# Side-chain swaps in a minibinder against a bacterial amidase-like protein

The target was a bacterial N-acetylmuramoyl-L-alanine amidase-like domain-containing protein: MIMKVNTWTILLMSAHLTACTVPGTEKYQTSMDSVTAEKVSRIIQSDVIPYKGENHGEVISRVSSAFLGTPYQANTLIGGPGTPEVLVANFNGVDCFTLADYVEALARSDNQKSFLHNLARTRYAAGKVAYLSRRHFFSDWFAAVPRNARDVTPYISPR

The starting design was a 65-residue minibinder: MDNEIIKKRLDKGVFSAKKDDVIFLVVKPDDEDKYEVAVIDKNDKDGRIVWIGLMKKEDLEKLLS

Predicted starting complex, target first:
Amino acid sequence: MIMKVNTWTILLMSAHLTACTVPGTEKYQTSMDSVTAEKVSRIIQSDVIPYKGENHGEVISRVSSAFLGTPYQANTLIGGPGTPEVLVANFNGVDCFTLADYVEALARSDNQKSFLHNLARTRYAAGKVAYLSRRHFFSDWFAAVPRNARDVTPYISPR
Amino acid sequence: MDNEIIKKRLDKGVFSAKKDDVIFLVVKPDDEDKYEVAVIDKNDKDGRIVWIGLMKKEDLEKLLS
């Protein structure tokens, strides 16, 4: 161990200090392909940064327009009972939950790194990337169909 | 919003619209006759979804018109 202790101990200590032992933080995996990452940067530069002074809802509306034509794709999140949760960003297909998560996260962001941070905080309670911390479960669907905009008024601030 | 604009956008399958103080996020599953709809309060600083559900095309057209 003495000859390997010098090199092996240094490598172990370096890996231990740099990889796995940041105290007080939880680690999670992130999944984002290069096409999605490029779209994140483009949307932030085109539709968010120039409009930071606008009402948040106006920025949300502008960002959501960038998703026109995106295919429908359910079940893109990774995680579940017995499966570690992954922070997924996938702009190649959305459902209404993931679309809302992406639009909200983008509207707060100034780069890819802050987007992933904001996505975690938008999708998960307290930003804890864990299956049981998801804000939007399947059981959150409302079955009733509103007849007009007035039917949703009880769920919206009075005006 | 003009009904013909609404109809054209609904055919795209992913669509947003503003009406009053809400934003409608609309997604159409490929093999369904109903749209997934999320309603966001435009003035909420946290972008909260205040309603989410399934809507037929004609009901959504009436809602947005």

The site combined helices and loops. The target offered nonpolar surface at Ile60, Phe67, Tyr72, Cys96, Phe97, Leu99 and Ala100, and along much of the stretch from Trp141 to Ile156. Its charged residues included Glu58, Asp95, Glu104 and Arg108. The binder met this surface with four strands, nearby loops and its second helix.

All structures and binding effects described here came from a structure prediction model, not from experiments. Each trial applied one or more swaps to the binder, always beginning from the best design so far.

## The central strands and adjoining loops

Trial 1 combined Asp20→Leu in a loop with Val27→Ile in strand 2, and predicted binding was weaker. Asp20 had grazed target Ala149, whereas leucine found no lasting partner. Ile27 kept valine's contacts with target Tyr72, Asp95 and Cys96 and added Val94, but binder Ile52 lost its backbone hydrogen bond to target Phe142. Neither swap could be blamed separately, and neither was kept.

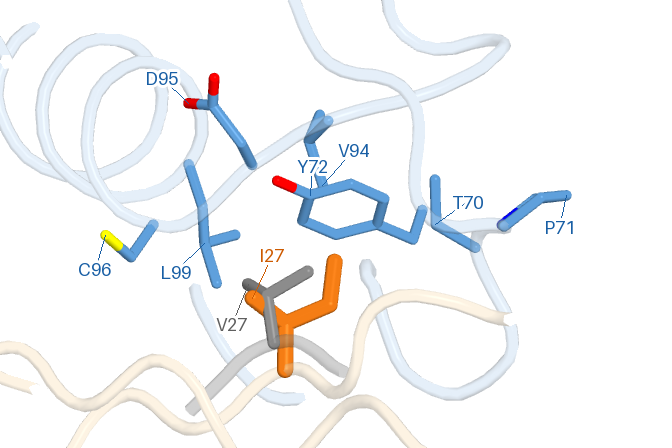
Val27→Ile near target Tyr72, Val94, Asp95 and Cys96, with the old side chain gray, the new one orange and target residues blue. Each close-up shows one of several predicted models, with close polar atoms joined by dashes; the text counts only contacts that most of the models share.

Trial 2 paired Ile49→Pro, just before strand 4, with Lys62→Arg in helix 2. The design was more likely to bind, by the model, and both swaps were carried forward. Proline rested on target Ala100 as isoleucine had, and the backbone of binder Gly47 gained a hydrogen bond to target Glu104. However, Arg62 approached the like-charged target Arg159, and binder Asp46 lost its salt bridge to target Arg108. Proline may have favorably reshaped the loop, though its effect was not isolated.

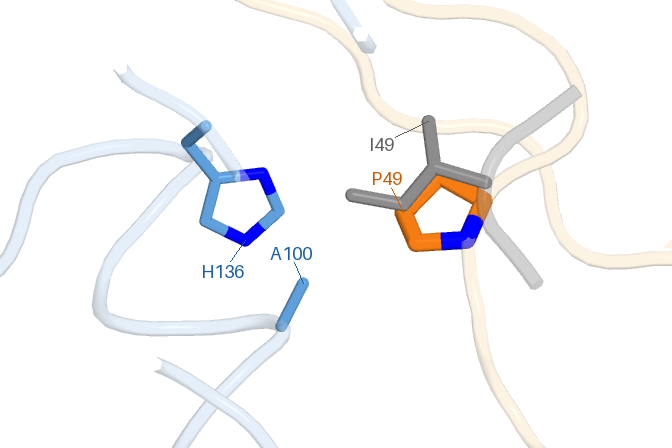
Ile49→Pro beside target Ala100 and His136.

Trial 3 made Val27→Ile and Ile40→Leu in the strands, and Arg48→Tyr and Lys56→Val in loops. Predicted binding weakened, so all were dropped. Tyr48 replaced a like-charge encounter with hydrogen bonds to target Ser139 and the backbone of target Arg135. Ile27 again reached target Val94, Leu40 met target Glu104, and Val56 had no regular partner. Losses elsewhere may have outweighed the gains, including the contacts of binder Gly47 with target Glu104 and binder Pro49 with target Ala100.

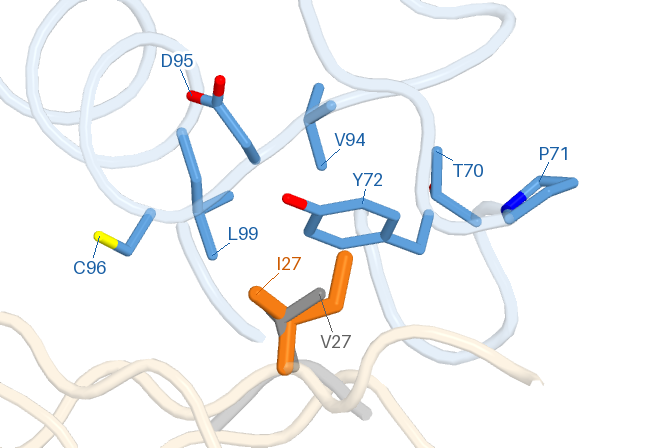
Val27→Ile among target Tyr72, Val94, Cys96 and Leu99.

Trial 4, Trp51→Phe in strand 4, left predicted binding about the same. The smaller ring held target Val152 but let go of Pro146, while binder Pro49 and Ile52 picked up target Phe137. These changes may have balanced out. Tryptophan stayed.

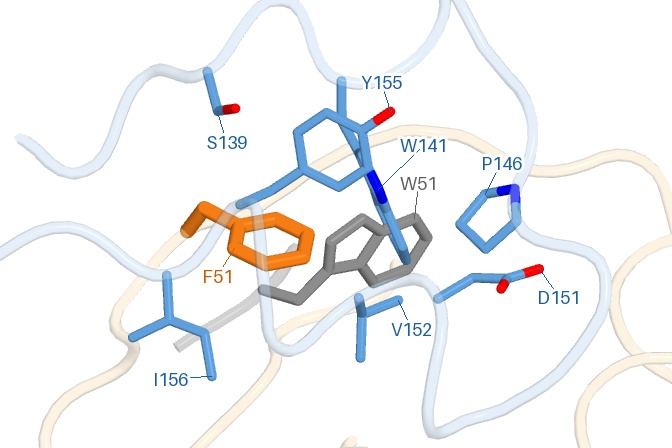
Trp51→Phe near target Pro146, Val152 and Ile156.

With Gly53→Phe in the same strand, trial 5 was far less likely to bind, by the model. Glycine had only brushed target Trp141. Phenylalanine pressed against target Pro146, the binder shifted, and its Gly47 lost the hydrogen bond to target Glu104. Having no side chain, glycine probably allowed a close approach that a bulky ring obstructed, and it was retained.

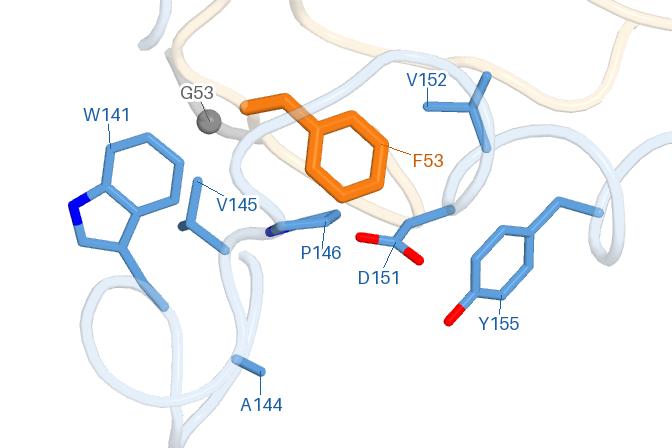
Gly53→Phe near target Trp141, Val145 and Pro146.

Trial 6 introduced Gly13→Pro in the loop before strand 1. Predicted binding was stronger, making this the best design so far. Where glycine had skimmed target Thr70, the proline ring lay against Gly69, Thr70 and Pro71 of that target loop. Binder Ile40 also gained contact with target Ile60. Proline adds nonpolar surface and restricts backbone motion, and either property could have helped.

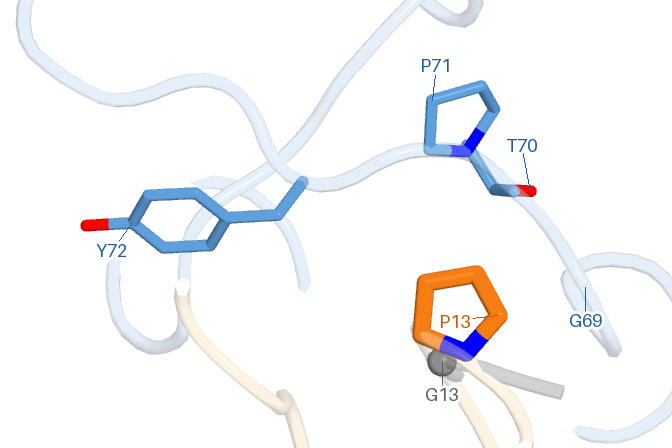
Gly13→Pro beside target Gly69, Thr70 and Pro71.

## Facing the target's helices and Tyr72

Trial 7 brought together Lys18→Glu, Leu25→Glu and Leu54→Arg in the strands and Leu63→Lys in helix 2. Predicted binding was far weaker, and the set was discarded. The model could not place this binder reliably, so only the old contacts offered clues. Lys18 had formed a salt bridge with target Glu58, which glutamate would tend to repel. Leu25 had covered target Leu99 and Ala100, Leu54 had met target Phe142, and Leu63 had grazed target Ile156. Charges are costly to bury against such nonpolar surfaces, a plausible contributor here.

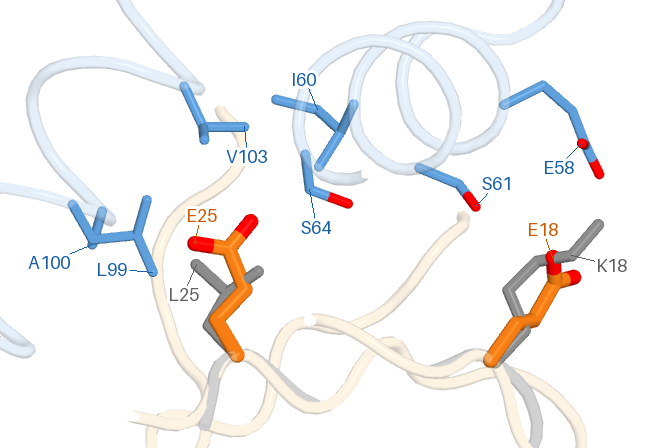
Leu25→Glu and Lys18→Glu, laid onto the earlier design's pose, near target Glu58, Ser61, Leu99 and Ala100.

Trial 8 tested Gly47→Ser in a loop and Leu54→Glu in strand 4. The model judged this design much less likely to bind, and it was set aside. Serine hydrogen-bonded to target His56 and touched target Ile60 and Glu104, replacing glycine's backbone hydrogen bond to Glu104. Position 54 moved from target Phe142 to Trp141. Either the altered loop or a carboxylate against an aromatic patch could have been responsible.

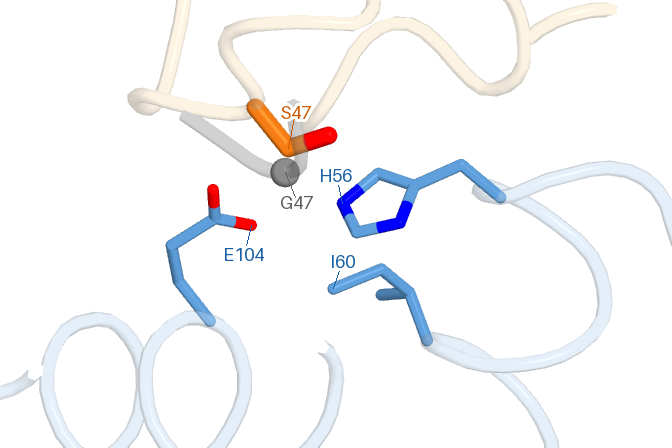
Gly47→Ser near target His56, Ile60 and Glu104.

In trial 9, Ile23→Leu in strand 2 and Lys42→Leu in a loop left predicted binding essentially unchanged, and neither was adopted. Leu23 kept target Ile60 and Ser61 but lost target Gly57. Leu42 gave up lysine's salt bridge to target Glu58 and lay against target Gly57 and Ile60. New nonpolar contact may have offset the missing charge pair.

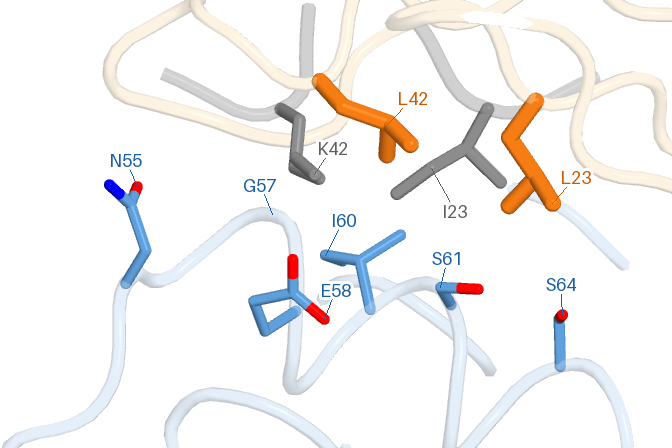
Ile23→Leu and Lys42→Leu beside target Gly57, Glu58, Ile60 and Ser61.

Trial 10 made four strand swaps: Lys19→Arg, Val22→Asn, Val27→Ile and Glu36→Leu. Predicted binding was much weaker, and none was kept. No dependable arrangement of the complex emerged. Previously, Lys19 had lacked a consistent partner, Val22 had touched target Tyr155, and Val27 had sat by target Tyr72 and Cys96. Glu36 had hydrogen-bonded to that tyrosine and to the cysteine's backbone. A leucine side chain cannot make those bonds, so this swap was a suspect, though it was never tested alone.

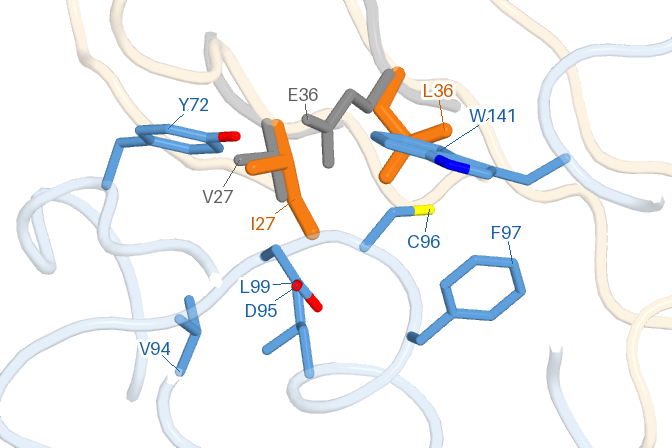
Val27→Ile and Glu36→Leu, laid onto the earlier design's pose, near target Tyr72, Asp95, Cys96 and Trp141.

Trial 11, Pro29→Asp in the loop after strand 2, made binding far less likely, by the model. Proline had rested against target Tyr72, which aspartate scarcely reached, although binder Asp30 now made contact there. Proline rings sit well on aromatic side chains and stiffen loops, and the swap probably sacrificed both benefits. Pro29 remained.

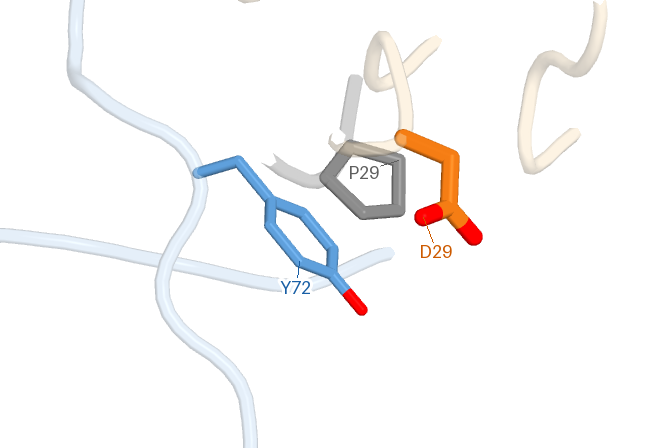
Pro29→Asp beside target Tyr72.

Trial 12 joined Lys42→Leu with Ile52→Met in strand 4, giving weaker predicted binding. Leu42 touched only target Gly57, without the salt bridge to target Glu58. Methionine kept target Phe97 but traded Trp141 for Cys96. The lost charge pair or the more flexible side chain might have mattered, and both swaps were dropped.

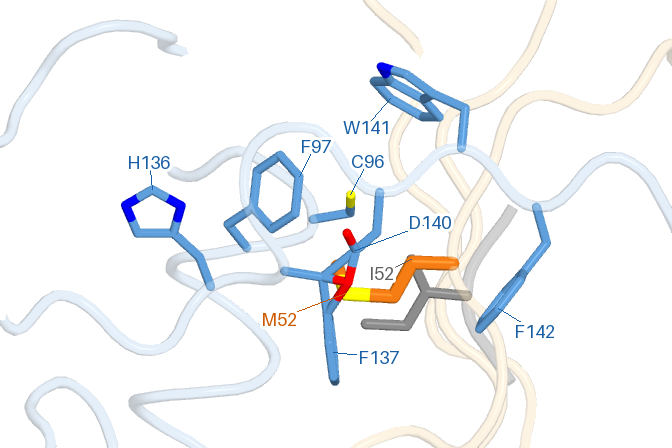
Ile52→Met among target Cys96, Phe97, Trp141 and Phe142.

## Around the edges of the sheet

Trial 13 tried Asp46→Glu in the loop between strands 3 and 4. The design was less likely to bind, by the model, so aspartate stayed. Asp46 had been close to the like-charged target Glu104, and the longer glutamate made only glancing contact with target Glu104 and Arg108. The binder shifted, its Ser16 fitting less closely against target Ser64 while its Ile52 regained a backbone hydrogen bond to target Phe142. The contacts did not clearly explain the result.

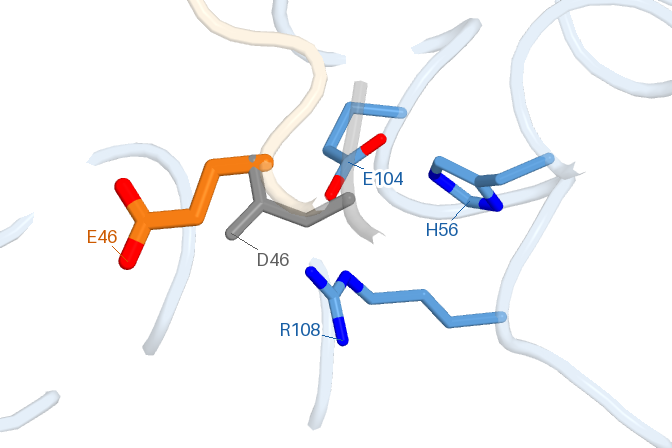
Asp46→Glu near target His56, Glu104 and Arg108.

After Val14→Met in strand 1, predicted binding in trial 14 was about the same. Methionine preserved valine's contacts with target Phe67 and Thr70 and its backbone hydrogen bond to target Gly69, and also reached target Leu68 and Leu99. The patch apparently had room for a longer side chain without rewarding it, and the swap was not adopted.

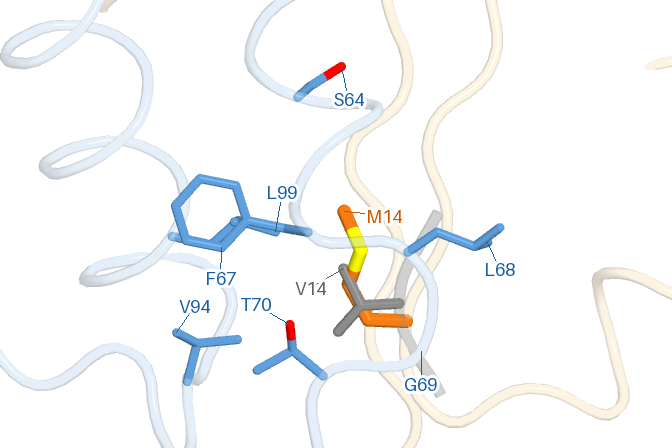
Val14→Met among target Phe67, Leu68, Thr70 and Leu99.

Trial 15 made Leu63→Ile in helix 2, and predicted binding was far weaker. Leucine had lightly touched target Ile156, whereas isoleucine settled against target Pro146, Asn148 and Ala149. The binder moved, losing the close fit of its Ser16 on target Ser64 and its Ile40 on target Ile60. Branching nearer the backbone may have gained local contact at the expense of the overall fit. The best design so far was unchanged.

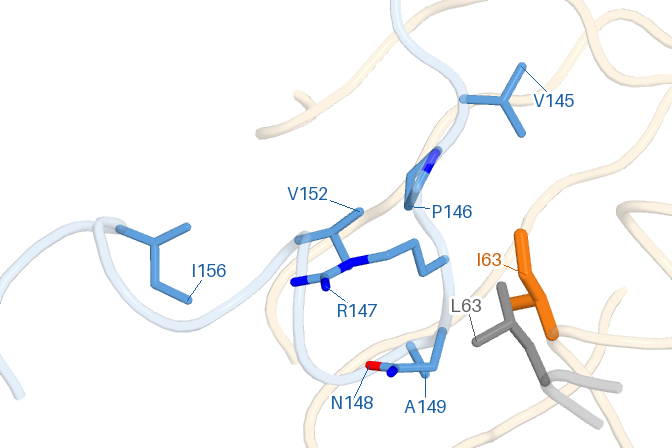
Leu63→Ile near target Pro146, Asn148, Ala149 and Ile156.

Trial 16 tested Lys42→Leu alone, and the model found binding less likely. Contact with target Gly57 survived, but the salt bridge to target Glu58 disappeared, and binder Lys18 and Ile23 each lost some contact with the same helix. Lysine stayed. Its charge pair probably mattered, with the loss perhaps compensated in trial 9, where Leu42 reached target Ile60 in the presence of Ile23→Leu.

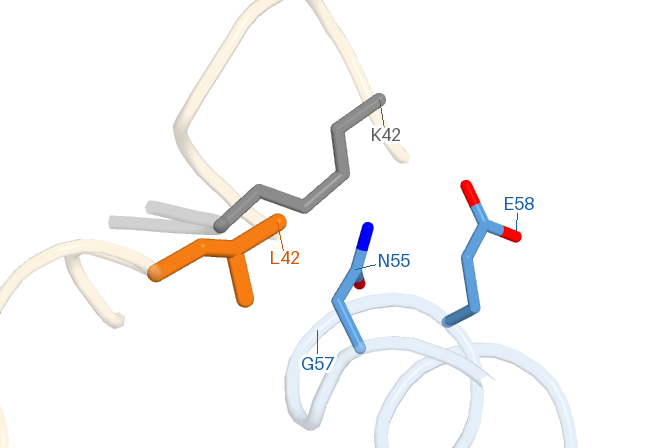
Lys42→Leu beside target Asn55, Gly57 and Glu58.

Trial 17 combined Val14→Met, Val22→Tyr, Lys45→Glu and Leu63→Ile. Predicted binding was stronger, and all four were kept. In strand 2, Tyr22 exchanged valine's contact with target Tyr155 for target Ala149 and Val152, and hydrogen-bonded to target Thr153. Glu45 retained the loop's backbone hydrogen bond to target Arg108, now with a complementary charge, although no salt bridge appeared. Met14 and Ile63 repeated their contacts from trials 14 and 15. Since those swaps alone had been neutral and strongly unfavorable, respectively, the gain presumably depended on Tyr22, Glu45 or cooperation within the set.

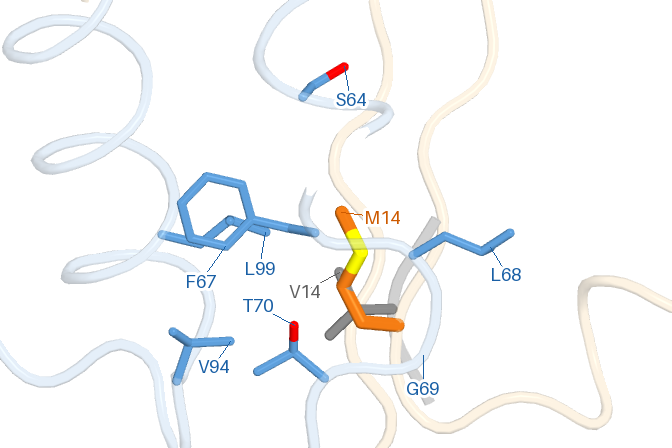
Val14→Met near target Phe67, Leu68, Gly69, Thr70 and Leu99.

## The whole interface

The best design overall came from trial 17 and was far more likely to bind than the starting design, by the model. It carried Gly13→Pro, Val14→Met, Val22→Tyr, Lys45→Glu, Ile49→Pro, Lys62→Arg and Leu63→Ile.

Its sequence was: MDNEIIKKRLDKPMFSAKKDDYIFLVVKPDDEDKYEVAVIDKNDEDGRPVWIGLMKKEDLERILS

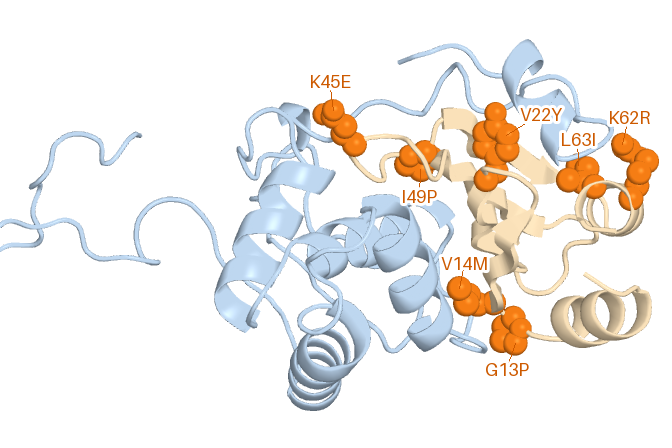
The final complex, with the target pale blue, the binder pale orange and side chains that differ from the start shown as orange spheres.

The predictions favored a binder with a nonpolar strand face: Leu25 on target Leu99 and Ala100, Ile52 on target Phe97, Leu54 on target Phe142, and either aromatic ring tried at position 51. Single swaps supported proline at binder positions 13 and 29, against the target loop from Gly69 to Tyr72. Nearby, position 14 accepted valine or methionine.

The favored polar contacts joined binder Lys18 and Lys42 to target Glu58, and binder Glu36 to target Tyr72 and Cys96, although only Lys42 was tested separately. Binder Tyr22, Glu45, Pro49, Arg62 and Ile63 were favored only within combinations, with Arg62 ultimately hydrogen-bonding to the backbone of target Pro146 and Arg147.

The predictions argued against a bulky ring at binder position 53, lengthening Asp46 to glutamate, and making Lys42→Leu or Leu63→Ile alone. They also disfavored every combination that put charge on the nonpolar face or included Val27→Ile. Extra local contact was a poor guide by itself, and each single swap that displaced the binder weakened predicted binding.